Engineer: The target is an HTH hxlR-type domain-containing protein from Pseudomonadota. Its site sets positively charged arginines beside a phenylalanine and a valine-rich stretch of strand and loop. How does one small binder accommodate both charged and greasy surfaces?

The target sequence is MTLNAKNDKYGCPVCEKIAREEGLMNDVDDTPYCPVEKTLSLIGGKYKALILWRLMEGPMRFSQLARIVTGATPRTLTRQLRELEDDHLVHRHVYAEVPVRVEYSLTPQGESIYPILASMYRWGSGYLKAHGKKVGCAMKPPAGMETEEEDEAAAA

The starting minibinder, 89 residues long, is SKLSPDTEELIAIIKQLQEEHGDPPELIVMIIIDVIEIFIKRFIERGDEKQVKKFKKLLKMAKKILEEYEDDDEKLKEGIDELIEFLKQ

Here is the predicted structure of the unmutated complex.
């Protein structure tokens, strides 16, 4: 197996030190994670990408997210949000008052996913068009795609 | 009253959460855990070691309820009642 870009080589000083101490200098550190597989595990599934996308617009309450994620039961939505929190992409802020107020928002790391989701939207839109399907999504189109479609709608 | 103002405040928050429609019990317990942590911070800042100890025990109870019963709405609801009863002690 080659030391390739699929596994980080020695980008982390701690990882490099461990590999040197264990006699593994010509191998990637002790845990080979594929960055693409990791990214998919973090945002994959039916609802996580949509949740992250809509939170780009600002904090939301559970009920607001529930209206957007229409195919998810409240239990499923709770689980998706909990997993996003555990993965450090979403933050749940609780204002300890009566009545209690709860808002979900993106962490800085969660915000950094925008270019990935925008690229997925762009690629997916092309795929759907090529297969005779309409684009229909609760997400707003990313910047750049909006200008042509929005201009046509505004002219009508 | 026998209960401290902070304890009465937490019980009121928990009862309000139980009355809100549409929130799953799992979410309610998660919010309760967050609120307990906020109260513990308040007690630490005030130097109230007795309440810190009591609320850390309450926190453990709430986390255990969530972990054990996250798939069982009825058990989660019963667990919330247990938290209230502990607070009344």
């Amino acid at each position: 197996m080659t030391l390739n870009a699929k596994n980080d080589k020695y980008g982390c000083p701690v990882c490099e030190k461990i590999a040197r101490e264990e006699g593994l200098m010509n191998d990637v550190d002790d845990t080979p994670y594929c960055p693409v597989e990791k990214t998919l595990s973090l945002i994959g599934g039916k609802y996580k990408a949509l949740i992250l996308w809509r939170l780009m617009e600002g904090p939301m309450r559970f009920s607001q997210l529930a209206r957007i994620v229409t195919g998810a039961t409240p239990r499923t939505l709770t689980r998706q949000l909990r997993e996003l929190e555990d993965d450090h992409l979403v933050h749940r802020h609780v204002y300890a008052e009566v009545p209690v107020r709860v808002e979900y928002s993106l962490t800085p790391q969660g915000e950094s996913i925008y270019p990935i989701l925008a690229s997925m939207y762009r690629w997916g839109s092309g795929y759907l068009k090529a297969h005779g399907k309409k684009v229909g999504c609760a997400m707003k189109p990313p910047a750049g795609m909006e200008t042509e479609e929005e201009d046509e709608a505004a002219a009508a | 009253s026998k209960l401290s103002p902070d304890t009465e405040e937490l019980i009121a928050i928990i009862k309000q959460l139980q009355e809100e429609h549409g929130d799953p019990p799992e979410l309610i317990v998660m919010i309760i855990i967050d609120v307990i942590e906020i109260f513990i911070k308040r007690f630490i800042e005030r130097g109230d070691e007795k309440q810190v100890k009591k609320f850390k025990k309450l926190l453990k109870m709430a986390k255990k309820i969530l972990e054990e019963y996250e798939d069982d709405d009825e058990k989660l609801k019963e667990g919330i009642d247990e938290l209230i009863e502990f607070l009344k002690q």

Analyst: We can follow that through edits chosen by a script, each made on the best design so far, which I call the reference. Every structure and every effect on binding here comes from computation rather than experiment. At the start, binder helix 1 lies against the target loop from A96 to V100, and helix 2 crosses the middle of the site. Acidic residues around the start of binder helix 4 face target R75, R79 and R82.

Engineer: What happens with D23→L, in the loop before binder helix 2?

Analyst: It brings a predicted gain and becomes the reference. Aspartate and leucine alike only graze target F62, while binder I13 picks up a contact with target V100. A nonpolar side chain may suit the edge of the aromatic ring better than a charge, though the local contacts hardly explain the gain.

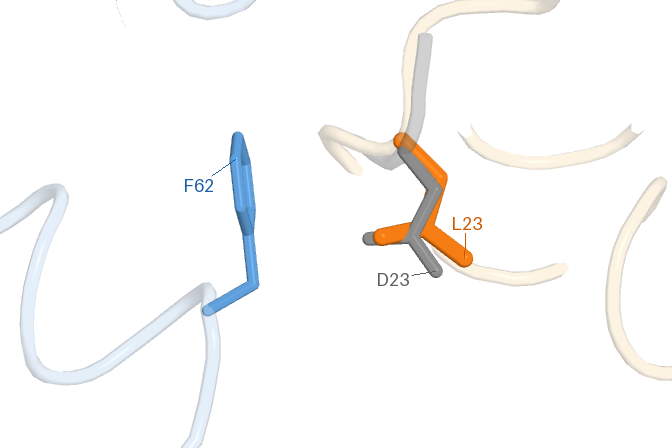
D23→L near target F62, with the old side chain gray, the new one orange and target residues blue. Throughout, dashed lines are the polar contacts of just the one model drawn; a bond that most other predictions lack is treated as absent in the text.

Engineer: What about E26→R, in helix 2?

Analyst: The predicted effect is negative, so the reference stays. The glutamate rests against target T78 and R79 and forms salt bridges with R79 and R82. Arginine finds no lasting partner, and binder E70 and D71 also lose their links to target R79. The likely cause is repulsion from an already positive patch.

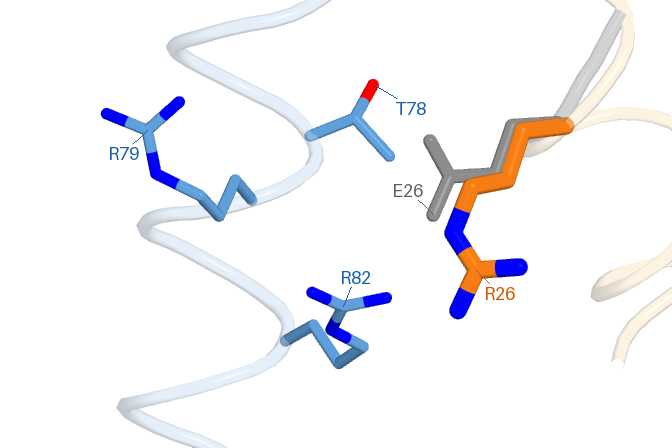
E26→R with target T78, R79 and R82.

Engineer: And L27→E, one residue along?

Analyst: That is a large predicted loss, and it is dropped. Leucine lies against target F62. Glutamate keeps that contact and adds a salt bridge to target R92 and a hydrogen bond to Y104. Those bonds probably fail to repay the cost of stripping water from a charge in a partly nonpolar spot, so extra contacts need not improve a design.

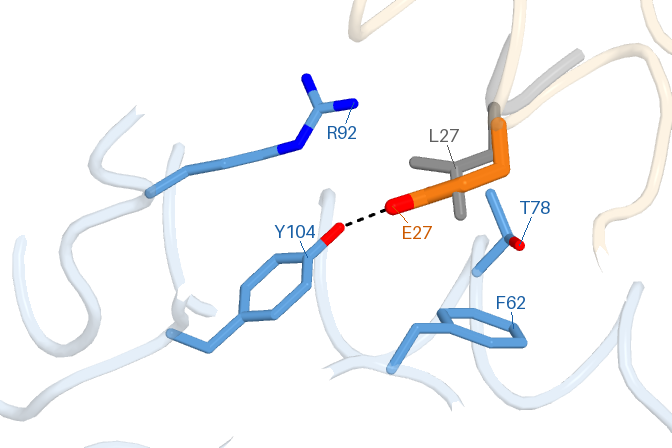
L27→E among target F62, T78, R92 and Y104.

Engineer: How does A12→F/L27→V fare, across helices 1 and 2?

Analyst: By the model it is far less likely to bind, and the reference holds. There, binder A12 touches target V98 and binder L27 meets target F62. The edited binder cannot be placed reliably, so its contacts are unknown. Phenylalanine might crowd the target loop, or valine might fall short of the ring, but this trial cannot separate them.

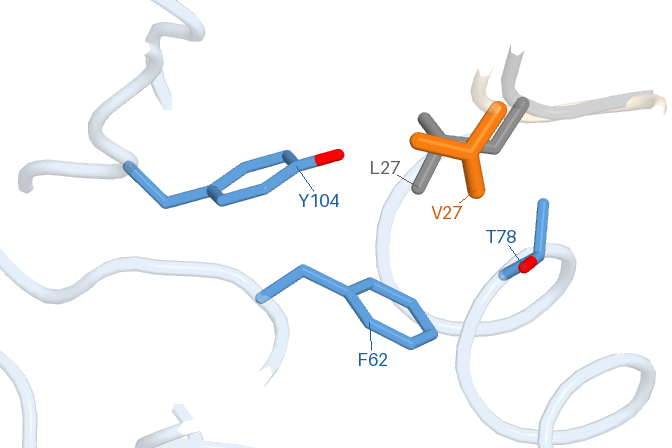
The L27→V edit with target F62, T78 and Y104.

Engineer: What does D73→Y do in helix 4?

Analyst: The predicted effect is about neutral, and the aspartate stays. Its salt bridge to target R75 gives way to a tyrosine that hydrogen-bonds to the same arginine and lies against it. One kind of interaction seems to compensate for the other.

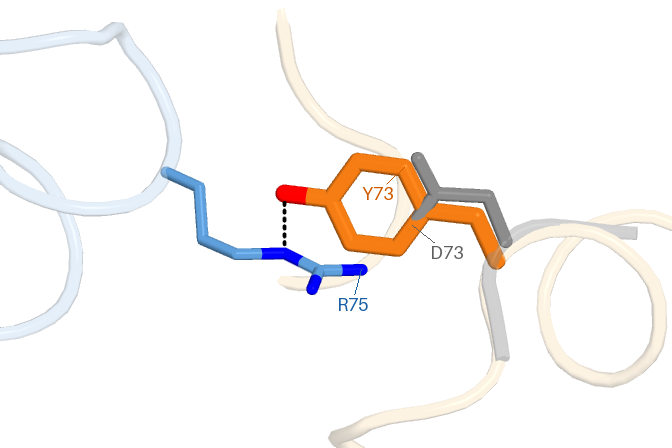
D73→Y beside target R75.

Engineer: What about L27→R/I38→L, both in helix 2?

Analyst: The pair gives a large predicted loss and is not kept. In the reference, binder L27 contacts target F62 and binder I38 covers target V94 and A96. The variant has no dependable modelled arrangement. Charge at position 27 is a plausible culprit, given the glutamate trial, but the altered branching at 38 could also matter.

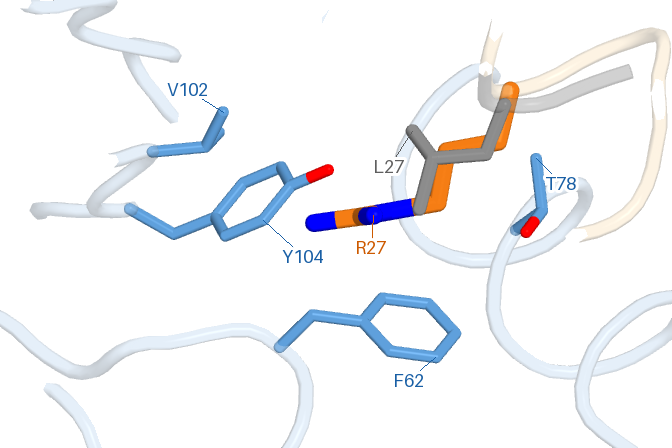
The L27→R edit with target F62, T78, V102 and Y104.

Engineer: And E26→Q/E70→F, in helix 2 and the loop before helix 4?

Analyst: The model makes this less likely to bind, so both glutamates remain. Glutamine loses the salt bridges to target R79 and R82 and only brushes R75 and T78. Phenylalanine leans on target R79 and R82, replacing a backbone hydrogen bond to the former and a salt bridge to the latter. Weaker charge pairing probably explains the loss, though neither edit is isolated.

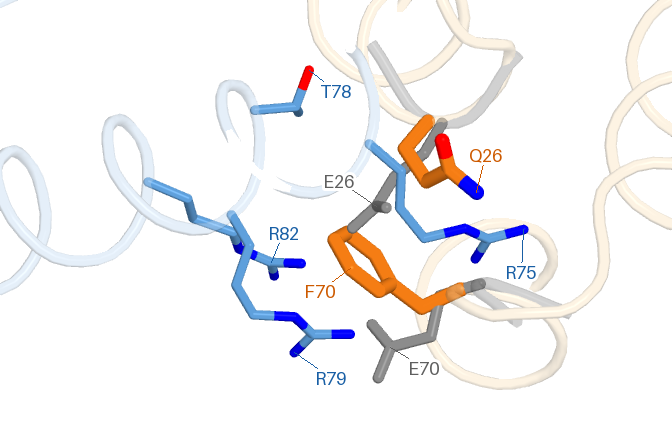
E26→Q/E70→F facing target R75, T78, R79 and R82.

Engineer: What comes of A12→S/I13→R in helix 1?

Analyst: The predicted effect is strongly negative, and both are discarded. Serine gives up alanine's contact with target V98. Isoleucine spans target E97, V98 and V100, whereas arginine keeps V100 and hydrogen-bonds to the E97 backbone. Binder Q16 loses its hydrogen bond to the target V100 backbone, binder L17 leaves that valine, and binder E26 no longer lies against target R79. Polar side chains here seem to unseat the helix from a mostly nonpolar loop.

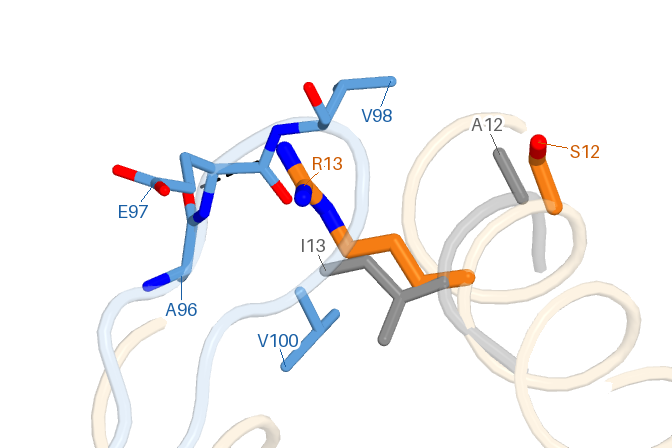
A12→S/I13→R beside target A96, E97, V98 and V100.

Engineer: How about I31→M/D34→I, in the middle of helix 2?

Analyst: A large predicted loss leaves the reference unchanged. Binder I31 normally meets target V102, while binder D34 forms a salt bridge with target R92 and touches V94. The variant's placement is too uncertain to describe. Removing the charge pair could hurt, as could exchanging a branched side chain for flexible methionine.

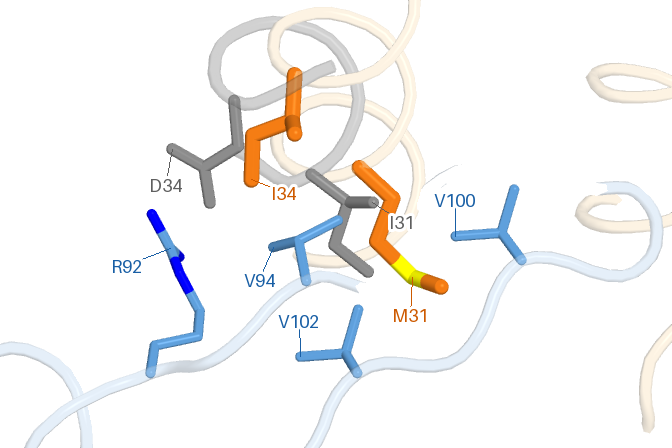
I31→M/D34→I with target R92, V94, V100 and V102.

Engineer: What does V35→F do, on the same helix?

Analyst: It makes binding less likely by the model and is set aside. Valine only skims target V94, A96 and V100, and phenylalanine presses against them all. However, binder I13 loses target E97 and V98, and binder L17 loses target V100. The ring may act as a wedge, gaining its contacts at the expense of helix 1.

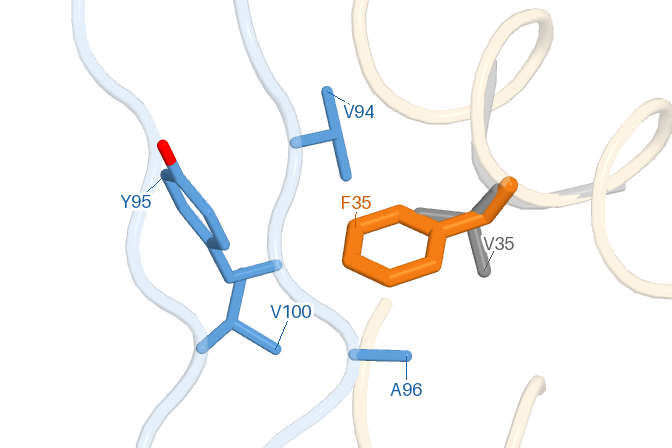
V35→F with target V94, Y95, A96 and V100.

Engineer: And I13→T alone, back in helix 1?

Analyst: That is a predicted loss, so isoleucine stays. Threonine retains target V100 but no longer reaches E97 or V98. Together with the arginine trial, this suggests that position 13 needs nonpolar bulk to span the loop.

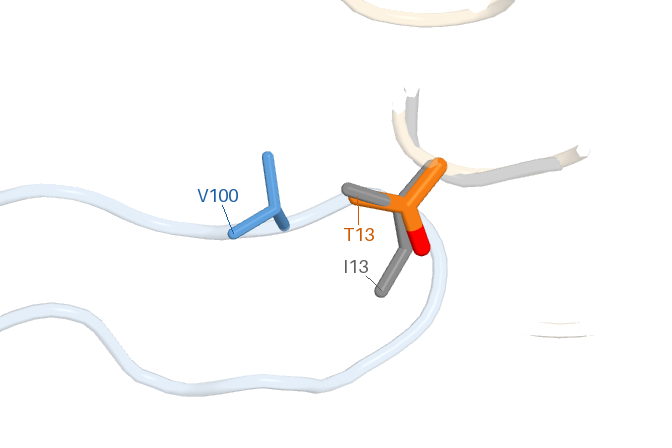
I13→T near target V100, with the old binder laid onto the new pose.

Engineer: What happens with M30→L/V35→A in helix 2?

Analyst: The predicted effect is positive, and both edits join L23 in the reference. Methionine contacts target R82 and R92, while leucine keeps only R82. Alanine sheds valine's faint contacts. Elsewhere, binder Q16 settles against target V100 and binder I31 reaches target V94, although binder I13 loses target V98. More compact side chains may let their neighbours approach, which fits the phenylalanine result at 35, but neither edit earns the credit alone.

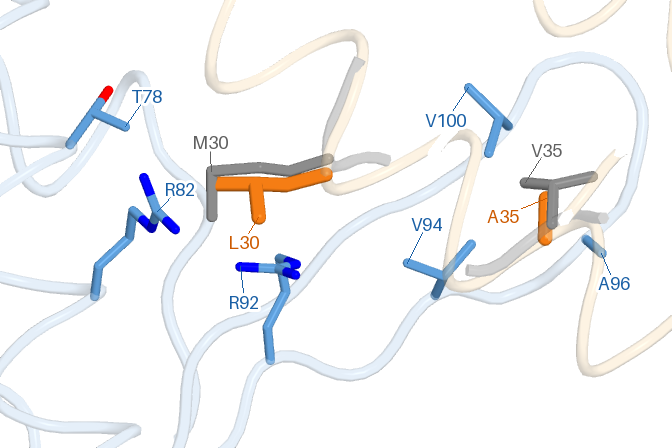
M30→L/V35→A with target T78, R82, R92, V94, A96 and V100.

Engineer: What about E9→L/I28→Q, in helices 1 and 2?

Analyst: By the model this is more likely to bind, and it becomes the reference. Glutamate makes only glancing contact with target A96, E97 and V98, whereas leucine rests on E97 and V98. Neither residue at binder position 28 holds a target contact. Binder F39 gains target A96, while binder A12 loses target V98 and binder R42 loses its hydrogen bond to the A96 backbone. Replacing an acid near target E97 with a nonpolar group plausibly helps, though an indirect effect from 28 remains possible.

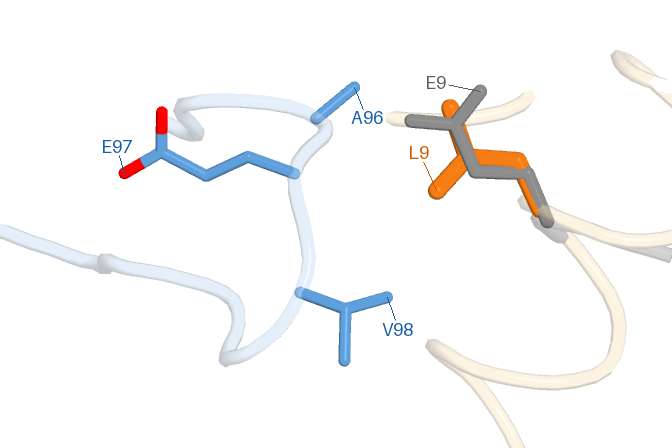
The E9→L edit beside target A96, E97 and V98.

Engineer: How does I31→F/E70→K turn out, in helix 2 and the loop before helix 4?

Analyst: It produces a large predicted loss and is dropped. Isoleucine contacts target V94 and V102, while phenylalanine keeps V102 and trades V94 for R92 and Y104. Lysine merely grazes target R75, losing glutamate's salt bridge to R82 and the backbone hydrogen bonds to R75 and R79. Binder L27 and L30 gain contacts with target T78 and R92 respectively, but binder E26 and F39 lose their packing against target R79 and A96. Both crowding and charge repulsion may contribute.

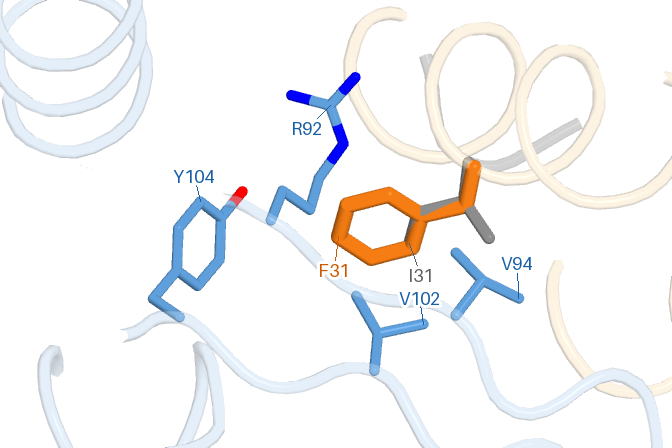
The I31→F edit among target R92, V94, V102 and Y104.

Engineer: And L9→Y/Q16→K, along helix 1?

Analyst: The predicted effect is negative, so neither is kept. Tyrosine touches target E97 and V98 just as leucine does. Lysine retains target P99 but loses glutamine's contact with V100 and its hydrogen bond to that backbone. Binder I31 gains target V100, and binder F39 loses target A96. The missing hydrogen bond is a reasonable suspect, but tyrosine is not cleared.

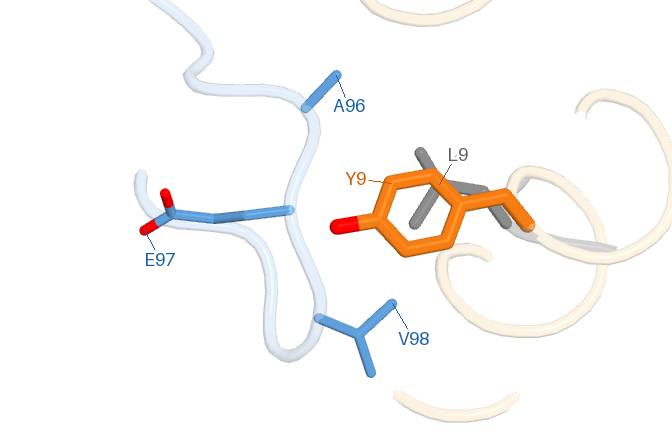
The L9→Y edit with target A96, E97 and V98.

Engineer: Which design comes out best overall?

Analyst: The one carrying E9→L/D23→L/I28→Q/M30→L/V35→A, a large predicted gain over the start with a confidently modelled interface. Its sequence is SKLSPDTELLIAIIKQLQEEHGLPPELQVLIIIDAIEIFIKRFIERGDEKQVKKFKKLLKMAKKILEEYEDDDEKLKEGIDELIEFLKQ

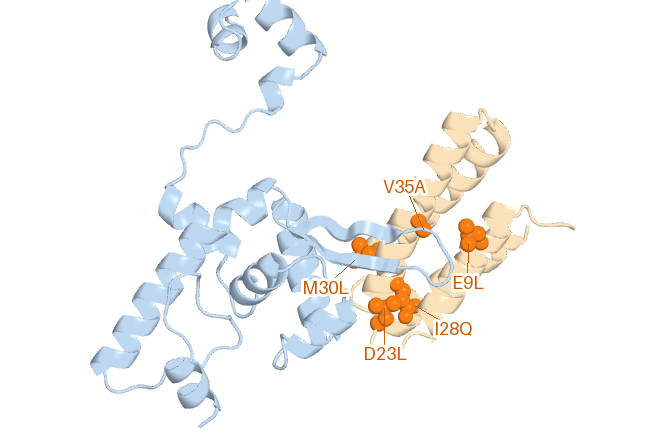
The whole final complex, with the target pale blue, the binder pale orange and side chains that differ from the start as orange spheres.

Engineer: So what does this target want from a binder?

Analyst: The predictions favor aliphatic side chains at binder positions 9, 13 and 17 against the target's A96 to V100 loop, with binder Q16 bonding to its backbone. They favor binder L23, P24 and L27 around target F62, and binder I31 against target V94 and V102. Opposite the target's arginines they favor acids: binder E26 for R79 and R82, binder E70 for R82, and binder D34 for R92. Binder position 73 accepts aspartate or tyrosine.

They also favor a compact leucine at binder position 30 together with a small residue at 35. They disfavor charge at 27, polar residues at 13, positive charge at 26 or 70, and aromatic bulk at 31 or 35, even where it adds contacts. The lessons at 13, 23, 26, 27, 35 and 73 have single edits behind them, while the rest come from paired edits or modelled contacts alone and are less certain.